# Editing a nanobody against an HPt domain protein

The target is an HPt domain-containing protein from Rhodobacterales.

Target sequence: MIDWTKVTELADDIGHDSLEEVLDLFLQDVETAMQTIALAEDLEAALHFVKGCALNLGFAAFADLCSEGEARAARGDPDSVDIAGLARAYRESRDLFLSEYRARLAA

Starting nanobody, numbered sequentially along the chain: QWQLVESGGGLVQAGGSLRLSCTASGFLSISDFMGWYRQTAGNEREWVAFISFFGRTAYADSVKGRFTISRDNAKNTVYLQMNSLKPEDTAVYYCAAFILVSGQISWGQGTPVTVSS

All structures and outcomes here come from computational predictions of the interface, and none is measured.

## Round 1: Y59N

The starting design is the current lead. Its Tyr59, in CDR2, only grazes target Glu21. Is Y59N better, worse or a tie?

Result: A predicted tie.

Asn59 is just as peripheral, which probably explains why the ring is dispensable. The edit is set aside.

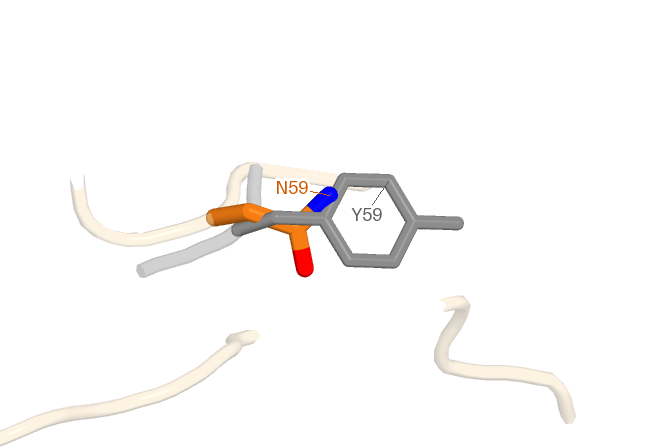
Y59N, with the old side chain gray and the new one orange; target residues are blue in close-ups, but none is near enough here. Here and below, any dashes link polar atoms that lie close in one sampled model; a bond that most other predictions lack is treated as absent in the text.

## Round 2: F50I and R56N

In CDR2, Phe50 rests on target Val22 and Leu25. Binder Arg56 hydrogen-bonds to target Gln28 and Thr32 and forms a salt bridge with Asp29. Can we make F50I and R56N without losing binding?

Result: Yes, predicted binding holds steady.

Ile50 covers the same hydrophobic pair, while the new asparagine hydrogen-bonds to target Gln28 and Asp29. Smaller side chains appear adequate, but neither edit is kept.

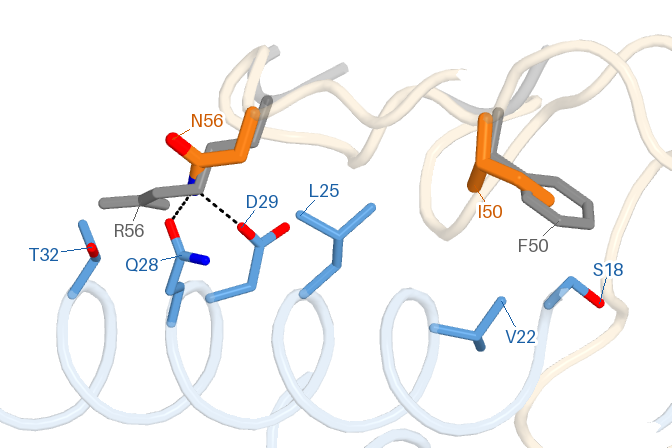
F50I and R56N with target Val22, Leu25, Gln28, Asp29 and Thr32.

## Round 3: S52F

Ser52, in CDR2, hydrogen-bonds to target Asp29. What is the verdict on S52F?

Result: Detrimental to predicted binding.

Phe52 reaches target Val22, Leu25 and Phe26 but has no hydroxyl to offer Asp29. The added hydrophobic contact apparently cannot make up for that bond, so serine stays.

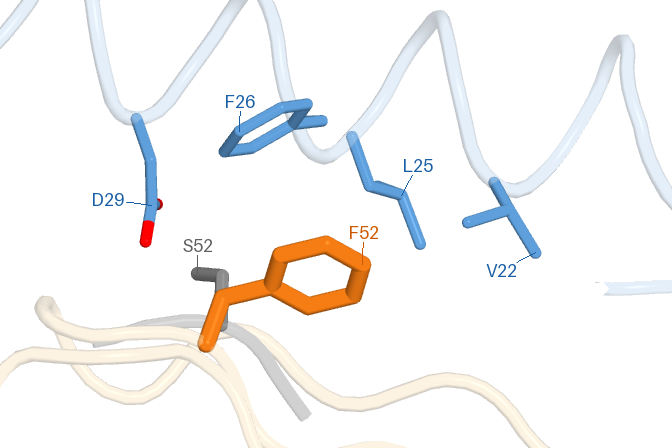
S52F with target Val22, Leu25, Phe26 and Asp29.

## Round 4: S102D

Ser102, in CDR3, brushes target Lys6. Is S102D likely to reinforce the interaction?

Result: No, it is predicted to stay as it is.

Asp102 forms no salt bridge with that lysine and only skims target Leu55. The position seems too marginal for charge to matter, and the current lead stands.

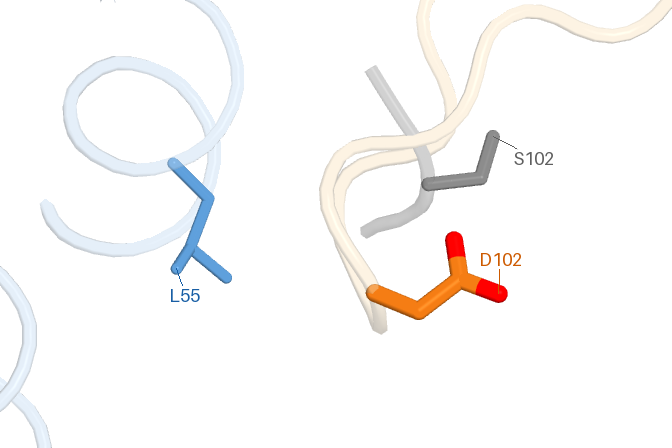
S102D beside target Leu55.

## Round 5: F54L and R56N

Phe54, in CDR2, lies against target Asp29, Thr32 and Phe49, with a backbone hydrogen bond to Asp29. Binder Arg56 engages target Gln28, Asp29 and Thr32. Is binding gained or reduced with F54L and R56N?

Result: Neither; predicted binding is about the same.

Leu54 preserves the ring's contacts, and the asparagine hydrogen-bonds to target Asp29, which may offset the missing salt bridge. The pair is not carried forward.

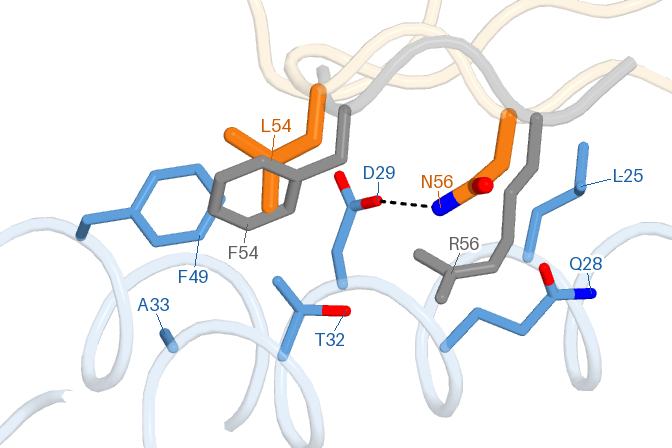
F54L and R56N with target Gln28, Asp29, Thr32 and Phe49.

## Round 6: L100P

Leu100, in CDR3, sits over target Gly52. Does L100P come out better, worse or tied?

Result: Tied in the prediction.

Pro100 covers the same spot. Glycine leaves a helix surface open, and either nonpolar residue seems able to lie there. Leucine stays.

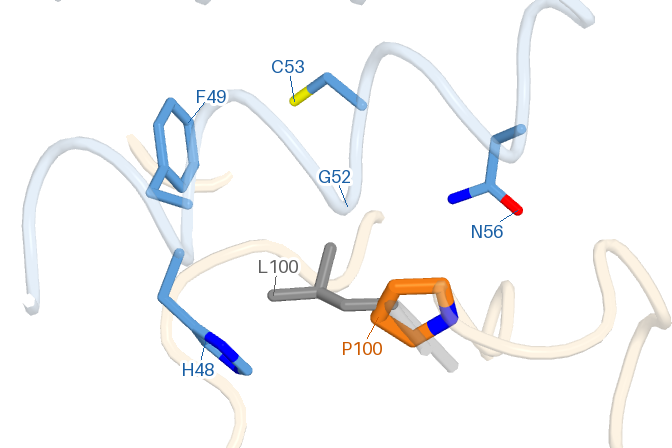
L100P with target His48, Phe49, Gly52, Cys53 and Asn56.

## Round 7: F54R

Binder Phe54 touches both acidic Asp29 and aromatic Phe49 on the target. Can we order F54R without worrying about binding?

Result: No, binding is expected to drop.

Arg54 still meets target Asp29 and Thr32, but loses Phe49 and gains no salt bridge. This suggests the site needs hydrophobic contact more than positive charge. The edit is dropped.

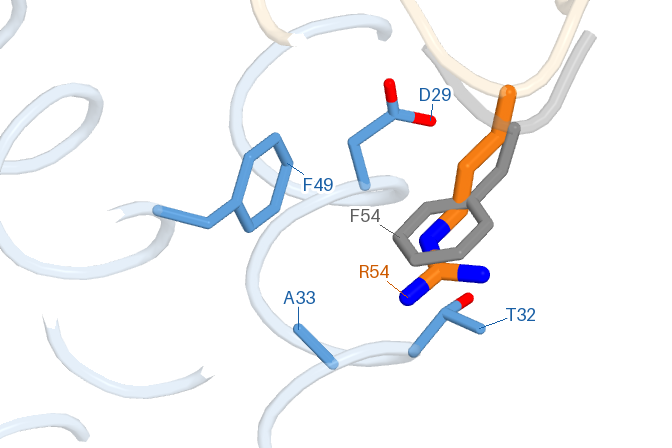
F54R with target Asp29, Thr32, Ala33 and Phe49.

## Round 8: F33L

Phe33, in CDR1, presses against target Leu25 and Phe26. What is the verdict on F33L?

Result: Beneficial for predicted binding.

Leu33 keeps both partners and adds target Val22, while binder Tyr37 and Phe50 pick up target Ser18. The smaller, more flexible side chain may let the helix settle closer. This variant becomes the current lead.

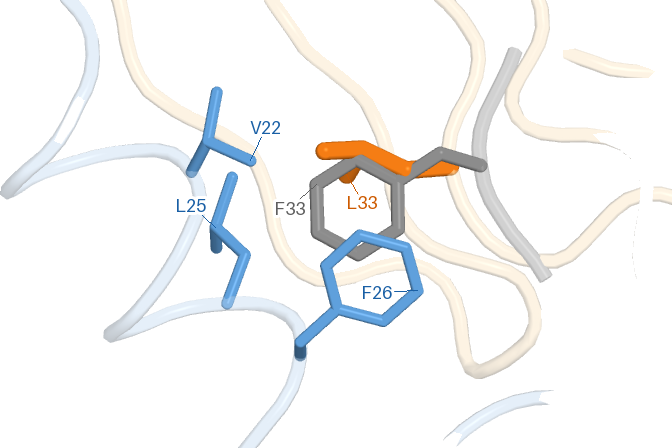
F33L with target Val22, Leu25 and Phe26.

## Round 9: D32V and R56H

Asp32, in CDR1, contacts target Phe26, Phe49, Cys53 and the similarly charged Asp29. Binder Arg56 forms its salt bridge with that same aspartate. Are D32V and R56H likely to reinforce the interaction?

Result: Yes, the modelled interaction is reinforced.

Val32 touches only target Phe26. His56 retains the hydrogen bonds to target Gln28 and Thr32, and the backbone of binder Leu100 gains one to target Asn56. Relief of charge repulsion is a plausible cause, though neither edit is tested alone. Both join the current lead.

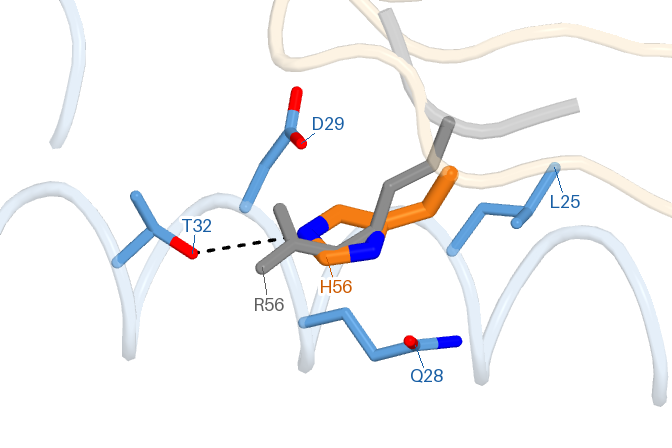
R56H with target Leu25, Gln28, Asp29 and Thr32.

## Round 10: I30M

Ile30, in CDR1, has no consistent partner on the target. Does I30M increase or reduce binding?

Result: Neither; computed binding is essentially unchanged.

Met30 just reaches target Phe49, probably too lightly to matter. Isoleucine stays.

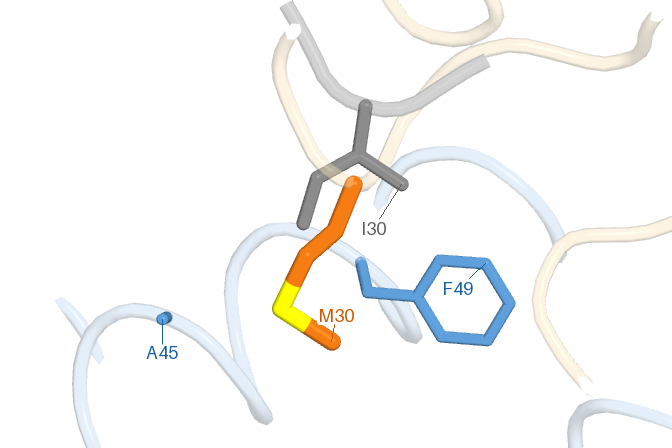
I30M with target Ala45 and Phe49.

## Round 11: F54I

In the current lead, Phe54 covers target Asp29, Thr32, Ala33 and Phe49. Is the F54I variant better, worse or a tie?

Result: Worse, by prediction.

Ile54 loses target Ala33, and binder Ala58 loses target Glu21 and Leu25. Since leucine is tolerated in round 5, isoleucine's branching next to the backbone may be what disturbs the loop. The edit is discarded.

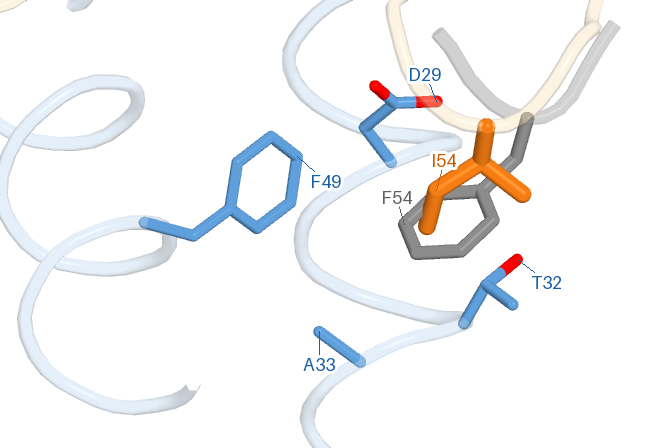
F54I with target Asp29, Thr32, Ala33 and Phe49.

## Round 12: A58M

Ala58, in CDR2, tucks against target Glu21 and Leu25. Can we make A58M without sacrificing binding?

Result: No, predicted binding falls.

Met58 adds target Asp24, but hydrogen bonds shift elsewhere: binder Tyr37 trades the backbone of target Ile14 for Ser18, and binder Leu100 loses target Asn56. The longer side chain may nudge the nanobody out of position, so alanine stays.

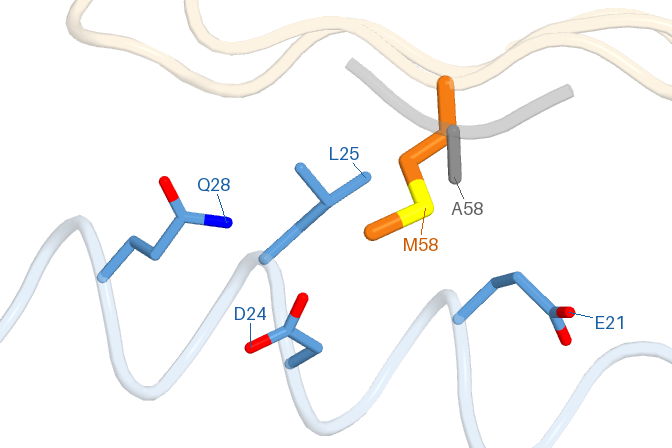
A58M with target Glu21, Asp24, Leu25 and Gln28.

## Round 13: S52T

Binder Ser52 still offers its hydroxyl to target Asp29. What is the verdict on S52T?

Result: Neutral in the prediction.

Thr52 keeps the hydrogen bond and leans on target Leu25 and Asp29. Alongside S52F, this suggests that a small hydroxyl side chain matters more than extra packing. The current lead is unchanged.

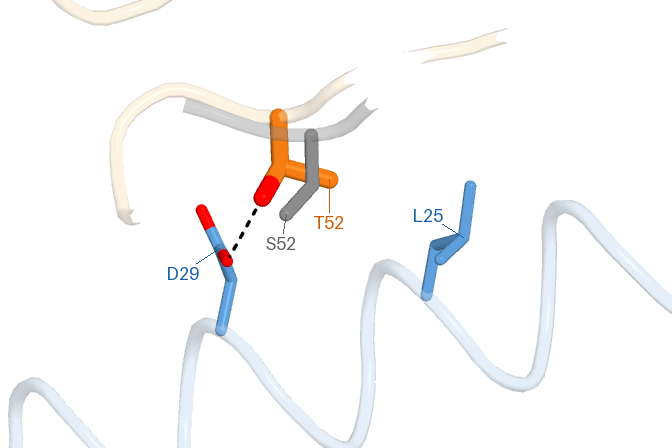
S52T with target Leu25 and Asp29.

## Round 14: H56Y

Binder His56 hydrogen-bonds to target Gln28 and Thr32 and touches Asp29. Is H56Y likely to strengthen the interaction?

Result: No, the modelled interaction stays about level.

Tyr56 rests on target Gln28 and bonds to Thr32. The position appears to accept several hydrogen-bonding side chains, and histidine is retained.

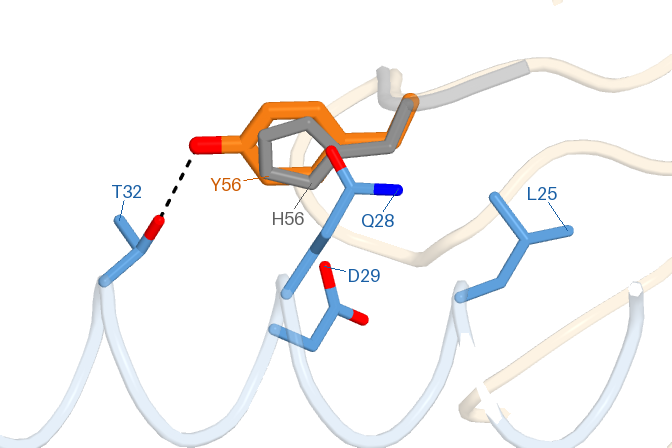
H56Y with target Leu25, Gln28, Asp29 and Thr32.

## Round 15: S52R and F98L

Binder Ser52 bonds to target Asp29, while Phe98, in CDR3, nestles against target Leu10, Phe26 and Asn56. Is binding gained or reduced with S52R and F98L?

Result: Predicted binding is greatly reduced.

The nanobody cannot be placed reliably, so there are no new contacts to interpret. Arginine may overcrowd its site, leucine may underfill its own, or both. Neither is kept.

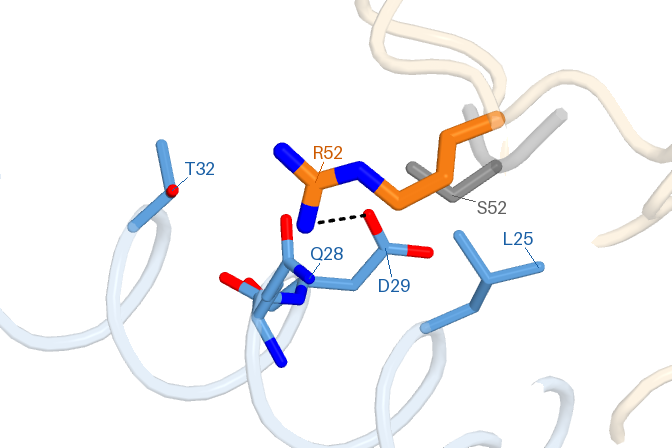
S52R with target Leu25, Gln28, Asp29 and Thr32.

## Round 16: F53P

Phe53, in CDR2, meets target Phe49 and makes a backbone hydrogen bond to Asp29. Does F53P rate as better, worse or a tie?

Result: Better, as predicted from the structure.

Pro53 keeps target Phe49 but lacks the backbone bond, and binder His56 loses its hydrogen bonds too. The contacts do not explain the gain, although proline may stiffen the loop in a useful shape. F53P enters the current lead.

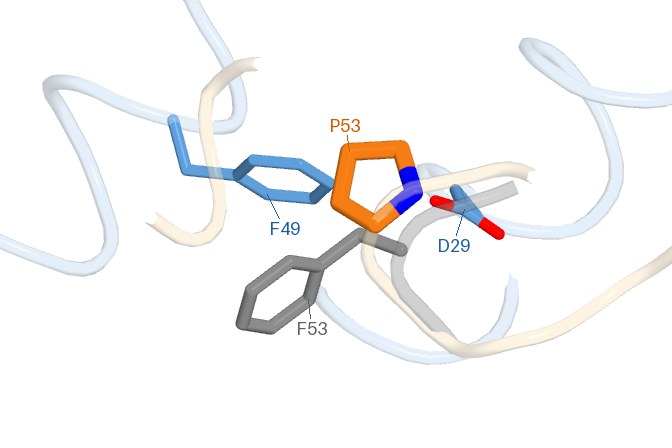
F53P with target Asp29 and Phe49.

## Round 17: F98N

Binder Phe98 spans target Leu10, Phe26 and Asn56. Can we order F98N without fear of losing binding?

Result: No, binding is predicted to drop sharply.

Asn98 scarcely reaches any of them. A short polar side chain probably leaves a gap in this largely hydrophobic patch, so phenylalanine stays.

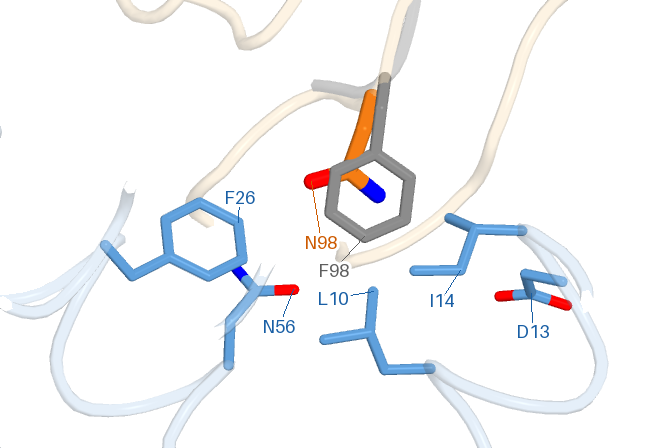
F98N with target Leu10, Asp13, Ile14, Phe26 and Asn56.

## Round 18: F54L and V101D

Binder Phe54 covers target Asp29, Thr32, Ala33 and Phe49. Val101, in CDR3, touches target His48 and Lys51. What is the verdict on F54L with V101D?

Result: Beneficial for computed binding.

Leu54 keeps every partner but target Ala33, Asp101 hydrogen-bonds to target His48, and binder Ile105 gains target Asp13 and Ile14. The new polar bond may help, but the edits arrive together and share the credit. Both are carried forward.

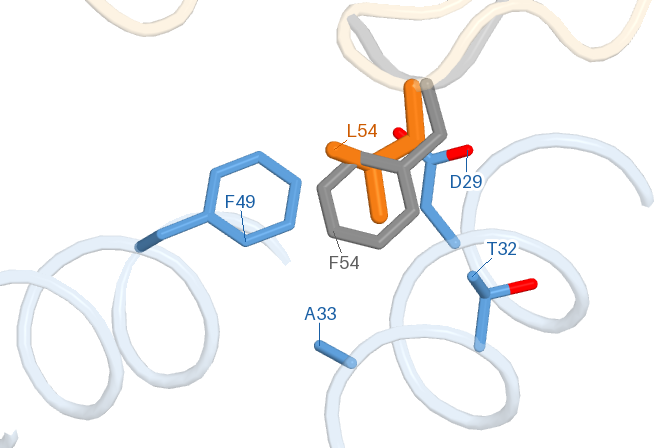
F54L with target Asp29, Thr32, Ala33 and Phe49.

## Round 19: P53Y

Binder Pro53 rests against target Phe49. Is P53Y likely to reinforce the interaction?

Result: No, it is predicted to be severely undermined.

Tyr53 keeps target Phe49 and restores the backbone bond to Asp29. Binder Val32 and Leu33 gain contacts, while Ala58, Phe98 and Leu100 lose some. As in round 16, proline beats an aromatic residue, perhaps because loop shape outweighs that bond. Proline stays.

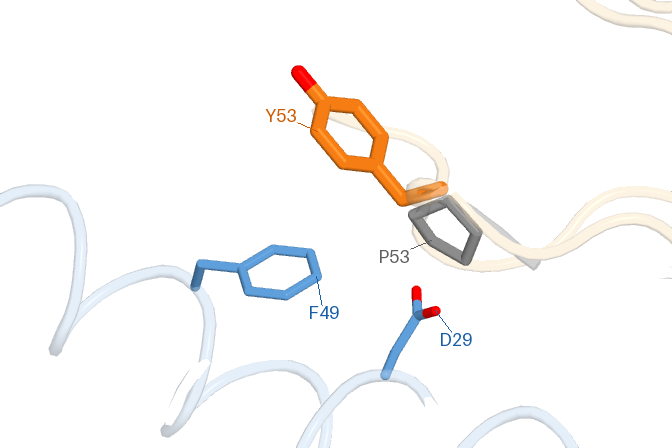
P53Y with target Asp29 and Phe49.

## The design with D32V, F33L, F53P, F54L, R56H and V101D

The best design is the one from round 18. Its predicted binding is far better than the starting nanobody's, and its interface is modelled with confidence.

Final sequence: QWQLVESGGGLVQAGGSLRLSCTASGFLSISVLMGWYRQTAGNEREWVAFISPLGHTAYADSVKGRFTISRDNAKNTVYLQMNSLKPEDTAVYYCAAFILDSGQISWGQGTPVTVSS

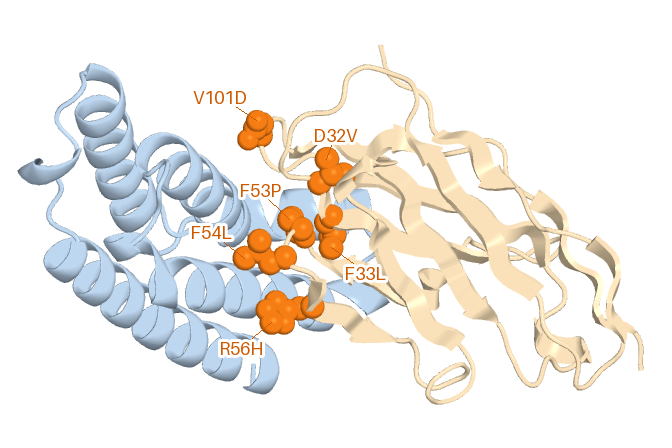
The final complex, with the target pale blue, the binder pale orange and side chains that differ from the start as orange spheres.

## What this target wants from a binder

The predictions favor well-fitted hydrophobic cover for target Leu10, Val22, Leu25 and Phe26. Binder position 98 does best with its phenylalanine, position 33 prefers leucine to phenylalanine, and Phe50 completes the patch. Framework Tyr37 and Trp47 and CDR3 Ile105 extend the interface, though none is varied.

Around target Asp29 and Phe49, they favor a small hydroxyl at binder position 52, proline at 53, and leucine or phenylalanine at 54. Position 56 accepts several hydrogen-bonding residues and needs no salt bridge. An uncharged valine at binder position 32 and an aspartate at 101, facing target His48, are also favored, each as part of a pair of edits.

The changes to avoid, by these predictions, are bulk at binder positions 52 and 58, a return to an aromatic ring at 53, arginine or isoleucine at 54, and a short polar residue at 98.